Redesigning a minibinder against a SiaC family protein

The target is a SiaC family regulatory phosphoprotein domain-containing protein from Cytophagales.

Target sequence: MKSLIIQKGTDTPFVSLNPVNNVFDFKGDSYSQDPNEFYAPIIEWFKEFLPKNSQPITINFHFSYFNTPTYRPMMEILQMLEQHHMERNINLTVNWYANKQDVDMVNDAKFLDSNFEHLNIQILSV

Starting binder sequence: MTKEEVRELMGGFGEKFKKAYEADPDFDLDSLDVVAAEFKEEHGVSQEDIDYAHGFVKRFFAEGHVEELFELLARFQ

The predicted pose of the binder on its target:
Amino acid sequence: MKSLIIQKGTDTPFVSLNPVNNVFDFKGDSYSQDPNEFYAPIIEWFKEFLPKNSQPITINFHFSYFNTPTYRPMMEILQMLEQHHMERNINLTVNWYANKQDVDMVNDAKFLDSNFEHLNIQILSV
Amino acid sequence: MTKEEVRELMGGFGEKFKKAYEADPDFDLDSLDVVAAEFKEEHGVSQEDIDYAHGFVKRFFAEGHVEELFELLARFQ
Repeated sequence: MKSLIIQKGTDTPFVSLNPVNNVFDFKGDSYSQDPNEFYAPIIEWFKEFLPKNSQPITINFHFSYFNTPTYRPMMEILQMLEQHHMERNINLTVNWYANKQDVDMVNDAKFLDSNFEHLNIQILSV
Repeated sequence: MTKEEVRELMGGFGEKFKKAYEADPDFDLDSLDVVAAEFKEEHGVSQEDIDYAHGFVKRFFAEGHVEELFELLARFQ
């Protein structure tokens, strides 16, 4: 399985999906008005990766901002990870790095976290 | 707030918002302010908690993505 690396765009984040060490990073801004095109290859990457995986996963979110259309692909990614954790009993660590004075970014993490019974988003101060 | 508290707050507020939005073709940001004030009074919600719920829904409304919000909140129903 090859790594997926996407450089930061104008309205899209840097993404690094490393299947060698199972560390997945999202960094920067996500405010495309139609994020489906950007996130589709990322979602397809996870669909190929997860059936082959038997090792713990760490996913790190360092968003500076994301718009409301970005919620749908975030939910889909986290749902796939939660299902993988539940079905394969594979340890899943989800880190959300936010400035605690960025109320919107902290609240986004809290809302996302509230949708999942079998994962927990750790909100970490930057 | 705990996960359960967020679910309860957003489930309840989301339902009140949805009913008001669907009932009023002229629904605007002033209408949303009224929904928030009524929900706070009816449910004894703190100012901090209603500000969270109000602000969250306002982002979706202002960005024109109310149907996406309804899909997200349906998970709490």

Every structure and binding outcome here comes from computation, and none has been measured.

What is the expected affinity change when the starting binder takes E to Q at position 63 and F to L at position 76? A decrease. On helix 3, Q63 keeps a hydrogen bond to target T68 but loses those to target Y65 and the T68 backbone. On helix 4, the smaller L76 still reaches target F111, but no longer S114 or N115. Either swap could be responsible, and the start remains the running best.

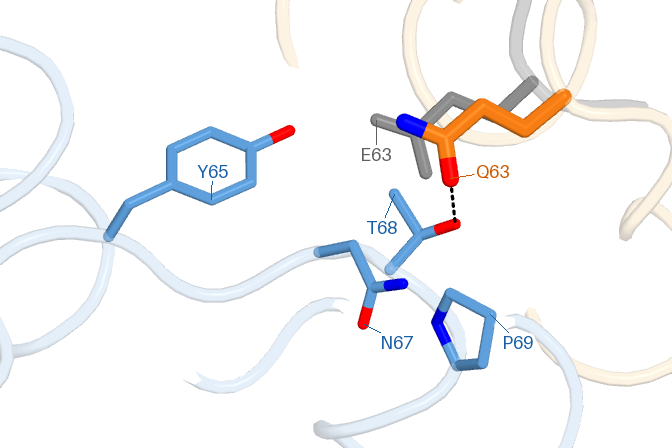
E to Q at binder position 63, with the old side chain in gray, the new one in orange, and target Y65, N67, T68 and P69 in blue. Each close-up shows one of several predicted models, with close polar atoms joined by dashes; the text goes by what most predictions agree on, which may be fewer bonds.

Does E to Q at position 63 alone improve predicted binding? No, it makes it worse. Glutamine makes the same contacts with target Y65 and T68 as glutamate, so these do not explain the drop. A charged carboxylate may simply accept stronger hydrogen bonds than an amide.

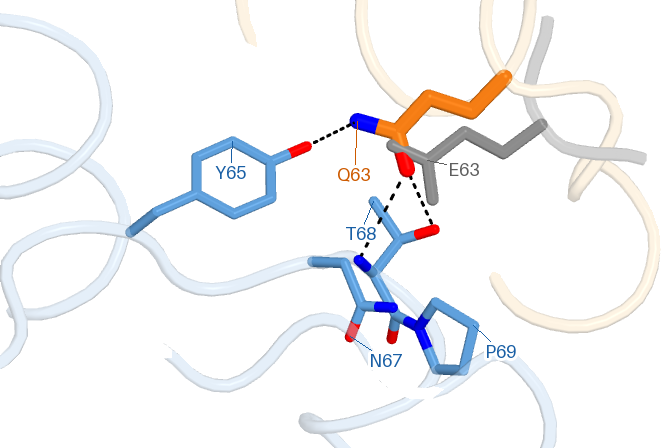
E to Q at position 63, with target Y65, N67, T68 and P69.

Is the candidate with L to V at position 72 predicted to bind more tightly than the running best? No, less tightly. From helix 4, leucine lies against target Y71 and F111, whereas valine reaches only F111. Spanning both rings probably takes the longer side chain.

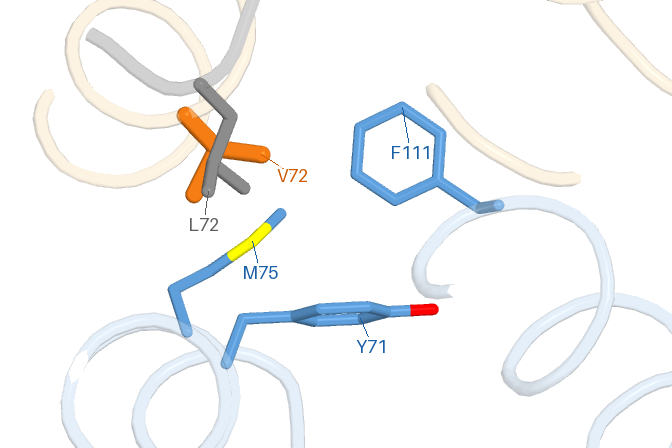
L to V at position 72, with target Y71, M75 and F111.

Good or bad for modelled binding: R to H at position 7? Bad. This helix 1 arginine rests on target S114 and hydrogen bonds to its backbone. Histidine stays in contact but loses the bond, probably because it lacks arginine's reach.

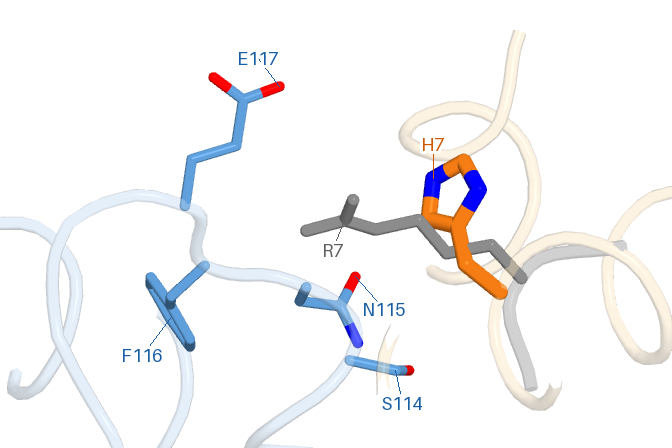
R to H at position 7, with target S114 through E117.

How does L to A at position 72 compare with the running best? It probably underperforms. Alanine keeps target F111 but loses Y71, as valine does, and binder R75 also loses its contact with target M75 and a hydrogen bond to N115. Shortening this side chain again seems to leave the hydrophobic patch underfilled.

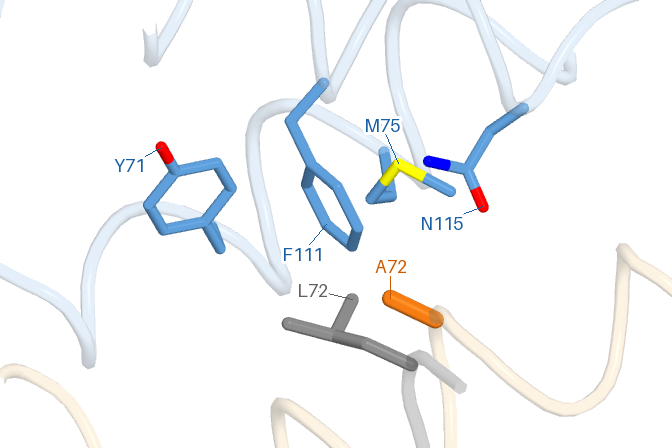
L to A at position 72, with target Y71, M75, F111 and N115.

What's the predicted effect of H to F at position 65 on binding? Neutral. Both rings sit against target P69 from a binder loop. Phenylalanine also touches target Q33, to no evident benefit, and the swap is not kept.

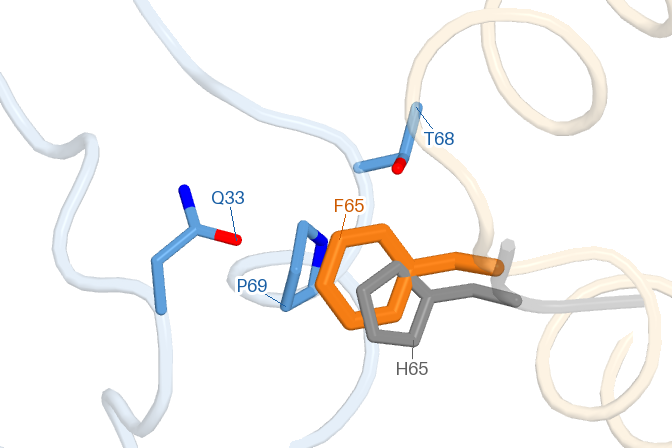
H to F at position 65, with target Q33, T68 and P69.

What affinity change is expected from R to P at position 59 together with R to Y at position 75? A large decrease. Binder R59 forms a salt bridge with target D108 and a hydrogen bond to the F66 backbone. Proline makes neither and may also distort helix 3. On helix 4, Y75 keeps target M75 but gives up arginine's hydrogen bonds to N115. The cost cannot be divided between the swaps.

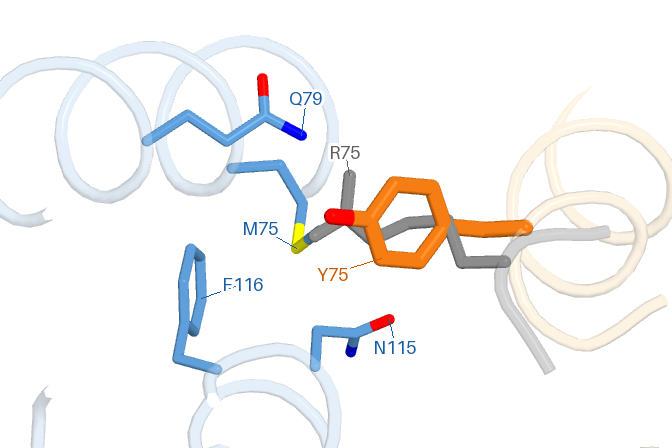
R to Y at position 75, with target M75, Q79, N115 and F116.

Does E to A at position 68 improve computed binding? No, it's roughly neutral. This helix 4 glutamate only grazes target T68 and P69, and alanine makes no lasting contact, so there is apparently little to lose. The running best keeps E68.

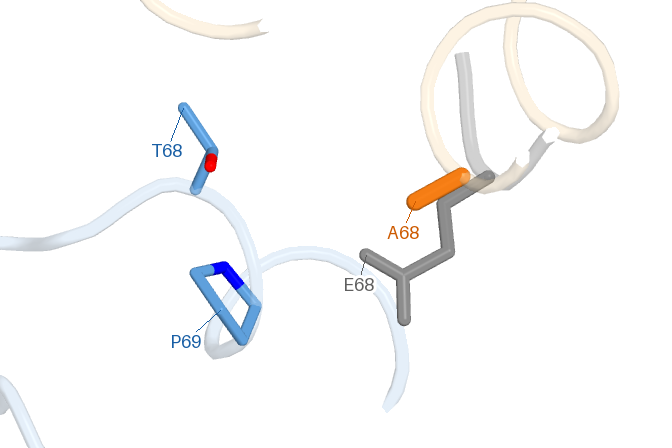
E to A at position 68, with target T68 and P69.

Is the candidate with F to S at position 60 expected to bind more tightly than the running best? Yes, more tightly. On helix 3, phenylalanine leans on target T68 and Y71. Serine gives up Y71 but adds a hydrogen bond to T68. Nearby, binder R59 gains a salt bridge with target D104, and binder Y52 a hydrogen bond to the target N107 backbone. An uncharged polar side chain seems to suit this spot, and the candidate becomes the running best.

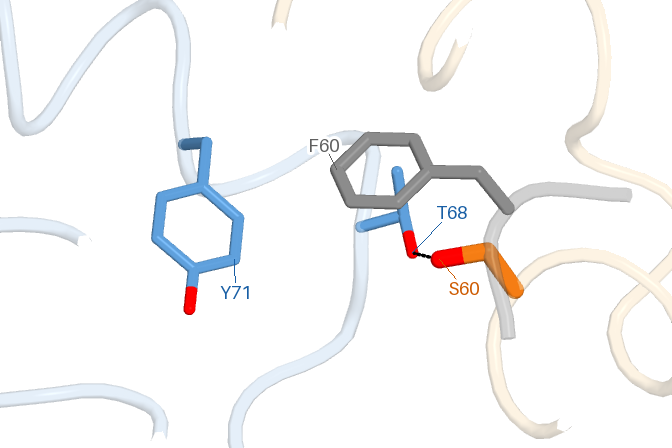
F to S at position 60, with target T68 and Y71.

Good or bad for predicted binding: F to T at position 56? Bad. From helix 3, phenylalanine nestles against target Y71 and F111. Threonine loses both and merely brushes target N107, which suggests that a small polar group cannot cover this aromatic surface.

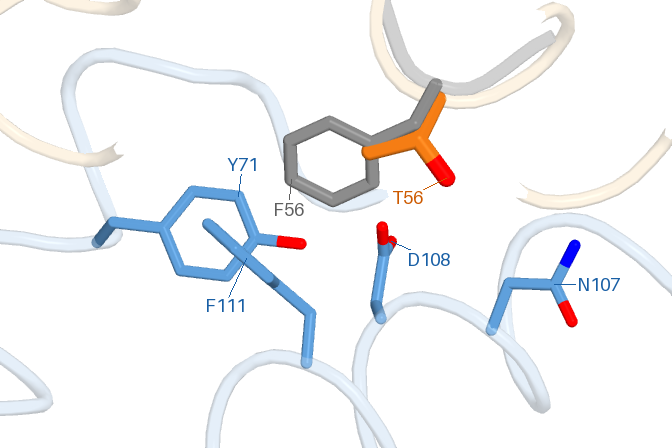
F to T at position 56, with target Y71, N107, D108 and F111.

How does R to H at position 7 fare now that the running best carries S60? It probably underperforms by a wide margin. The bond to the target S114 backbone disappears again, and this time histidine hardly meets S114 at all. Distant contacts go too, including binder L73 with target F111, so R7 may help seat the whole binder.

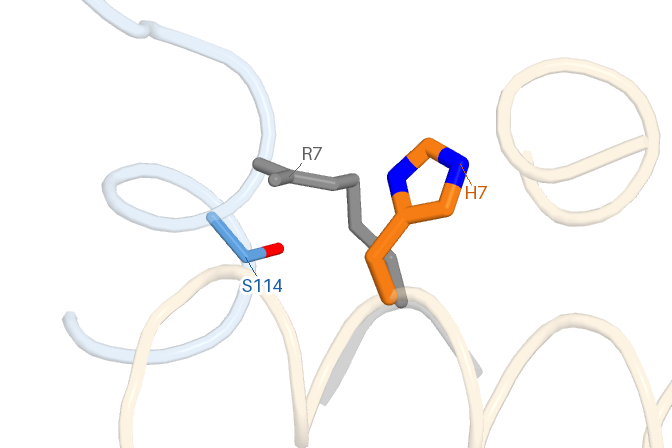
R to H at position 7, with target S114.

What's the modelled effect on binding of Y to E at position 52 plus S to E at position 60? Strongly negative. On helix 3, E52 trades tyrosine's backbone hydrogen bonds to target N107 and F111 for a salt bridge with K110. Binder E60 still bonds to target T68 but puts a negative charge near target D108, while binder L72 and L73 lose target F111. Repulsion and the missing ring are both plausible causes.

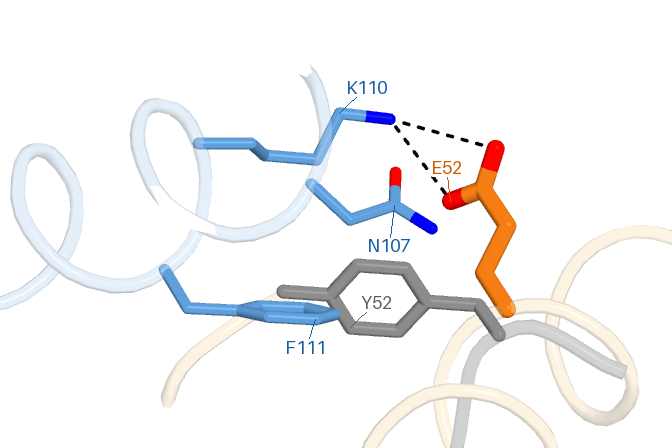
Y to E at position 52, with target N107, K110 and F111.

What is the expected affinity change for L to F at position 69? A large decrease. Either residue at this helix 4 site only skims target T68, so direct contacts offer no explanation. Binder L73 loses its contact with target F111, and binder Y52 its bond to that residue's backbone, hinting that the bulkier ring shifts the binder's helices.

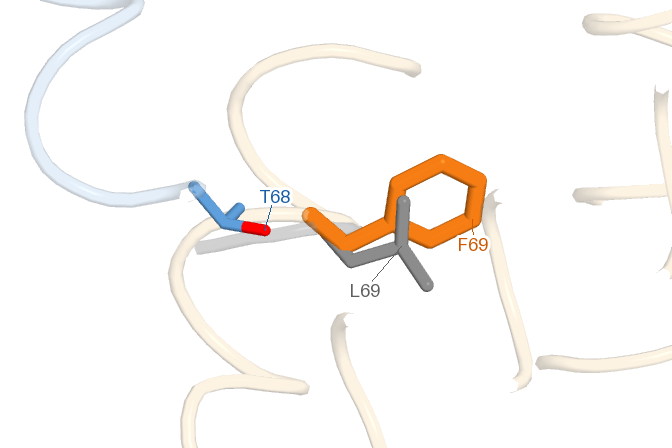
L to F at position 69, with target T68.

Does L to F at position 73 improve predicted binding? No, it makes it worse. Both side chains meet target F111 from helix 4, but with phenylalanine, binder R75 no longer touches target M75. The extra bulk may nudge the helix out of place.

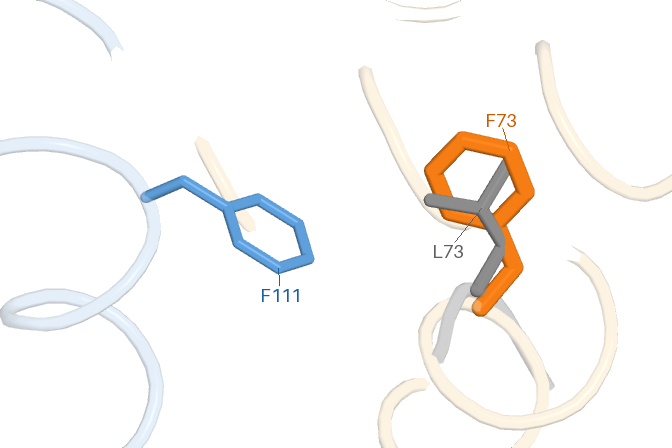
L to F at position 73, with target F111.

With R to E at position 59 and F to V at position 76, is the candidate predicted to bind more tightly? No, far less tightly. Binder R59 pairs with target D104 and D108, and glutamate instead brings a like charge to both. Binder V76 keeps target F111 but loses N115. Repulsion probably contributes, though neither swap is tested alone.

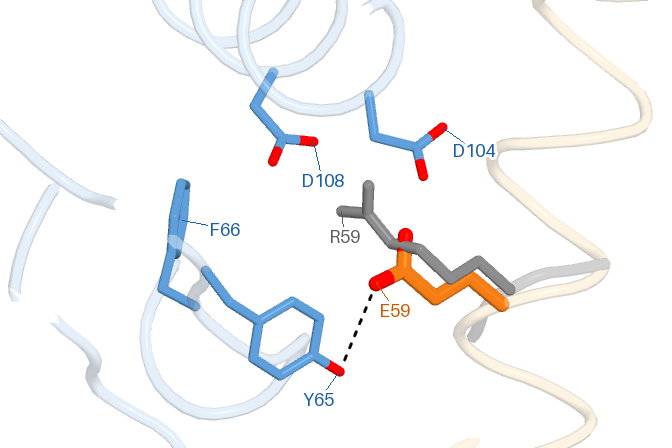
R to E at position 59, with target Y65, F66, D104 and D108.

Good or bad for computed binding: Y to F at position 52? Good. Removing the hydroxyl ends the hydrogen bonds to the target backbone at N107 and F111, but the ring now lies against K110 and F111 as well as N107. Broader packing appears to be worth more here than those bonds. F52 joins S60 in the running best.

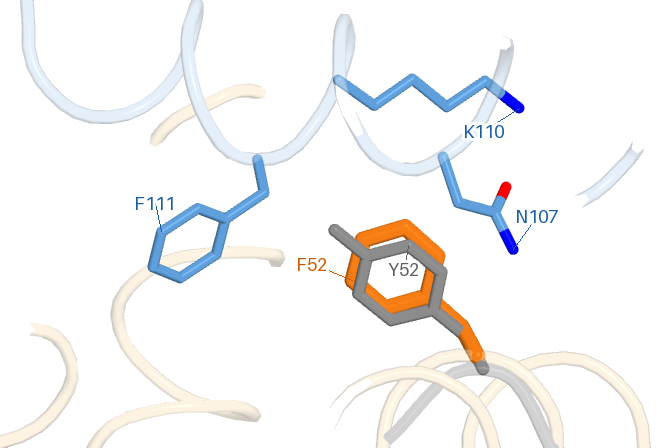
Y to F at position 52, with target N107, K110 and F111.

How does V to W at position 6 compare with the running best? It probably falls far short. Valine on helix 1 fits against target S114, which tryptophan scarcely contacts, and binder F52 and L73 both lose target F111. The large indole probably does not fit without disturbing its surroundings.

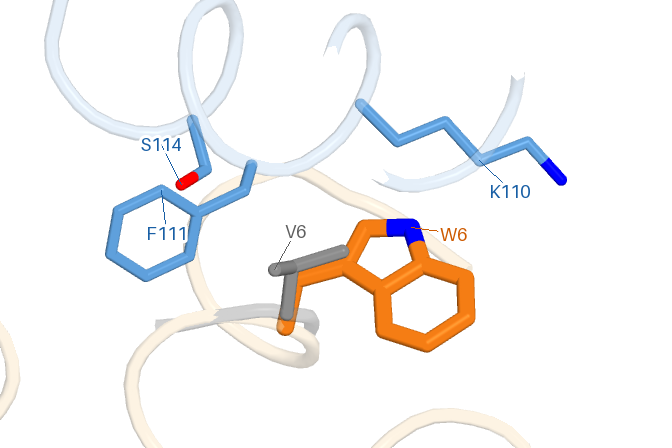
V to W at position 6, with target K110, F111 and S114.

What's the predicted effect on binding of S to H at position 60 with E to D at position 63? Positive. Histidine keeps the hydrogen bond to target T68, adds one to D108 and reaches Y71, combining serine's polarity with a ring. Aspartate preserves glutamate's charge and its contacts with target Y65, N67 and T68. Binder R59 loses its salt bridge with target D104 but bonds to the F66 backbone. Neither swap can be credited alone, and both enter the running best.

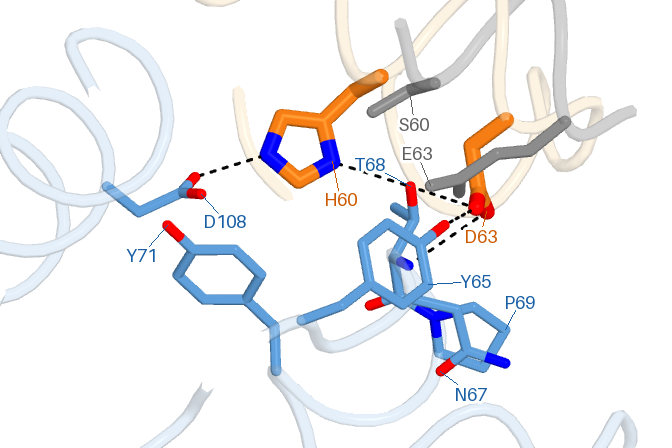
S to H at position 60 and E to D at position 63, with target Y65, N67, T68, P69, Y71 and D108.

What affinity change is expected from E to D at position 68? None to speak of. Both acids rest against target T68 and P69. Binder L73 regains target F111 while binder D63 loses target Y65 and N67, so gains and losses may cancel. The swap is not kept.

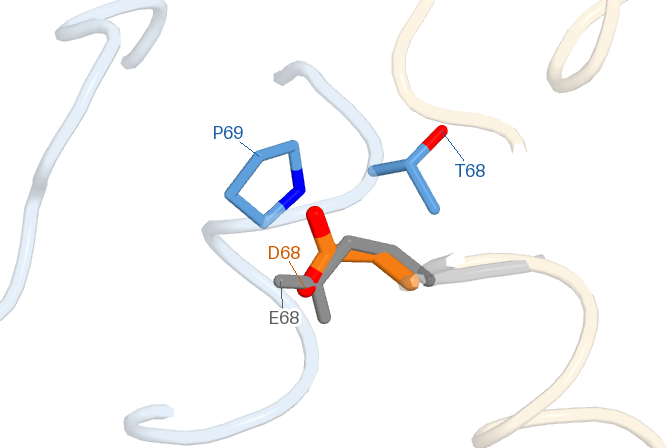
E to D at position 68, with target T68 and P69.

The best design overall carries Y to F at position 52, F to H at position 60 and E to D at position 63. It is predicted to bind far better than the start, with a confidently modelled interface.

Final binder sequence: MTKEEVRELMGGFGEKFKKAYEADPDFDLDSLDVVAAEFKEEHGVSQEDIDFAHGFVKRHFADGHVEELFELLARFQ

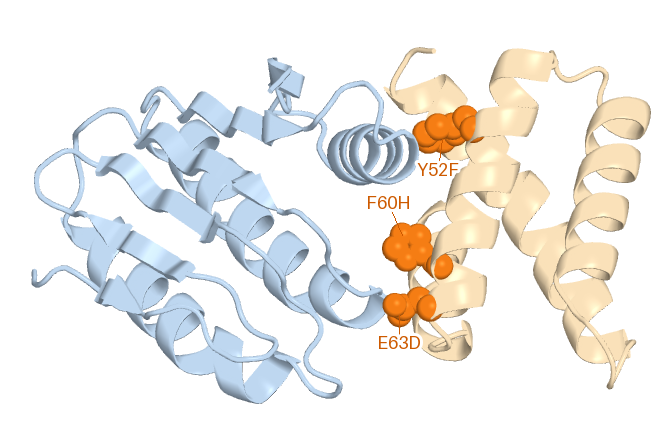
The final complex, with the target in pale blue, the binder in pale orange and the side chains that differ from the start as orange spheres.

The predictions favor a binder that covers target Y71 and F111 with sizable hydrophobic side chains: phenylalanine at positions 52 and 56, and leucine at 72. Binder F76 belongs to the same patch, though it is only ever replaced alongside another swap.

Around that patch, they favor polar partners. Binder position 60 suits a residue such as serine or histidine that bonds to target T68 without a negative charge, and position 63 suits an acid facing target Y65 and T68. Arginine at 7 reaches the target S114 backbone. The arginines at 59 and 75, facing target D108 and N115 respectively, also look worth keeping, on the evidence of paired swaps.

The predictions argue against shrinking binder positions 56 or 72, and against bulky aromatics at 6, 69 or 73. Less directly, they disfavor proline at 59 and acids at 59 or 60, close to the target's own aspartates. The swaps tried at binder positions 65 and 68 make little difference.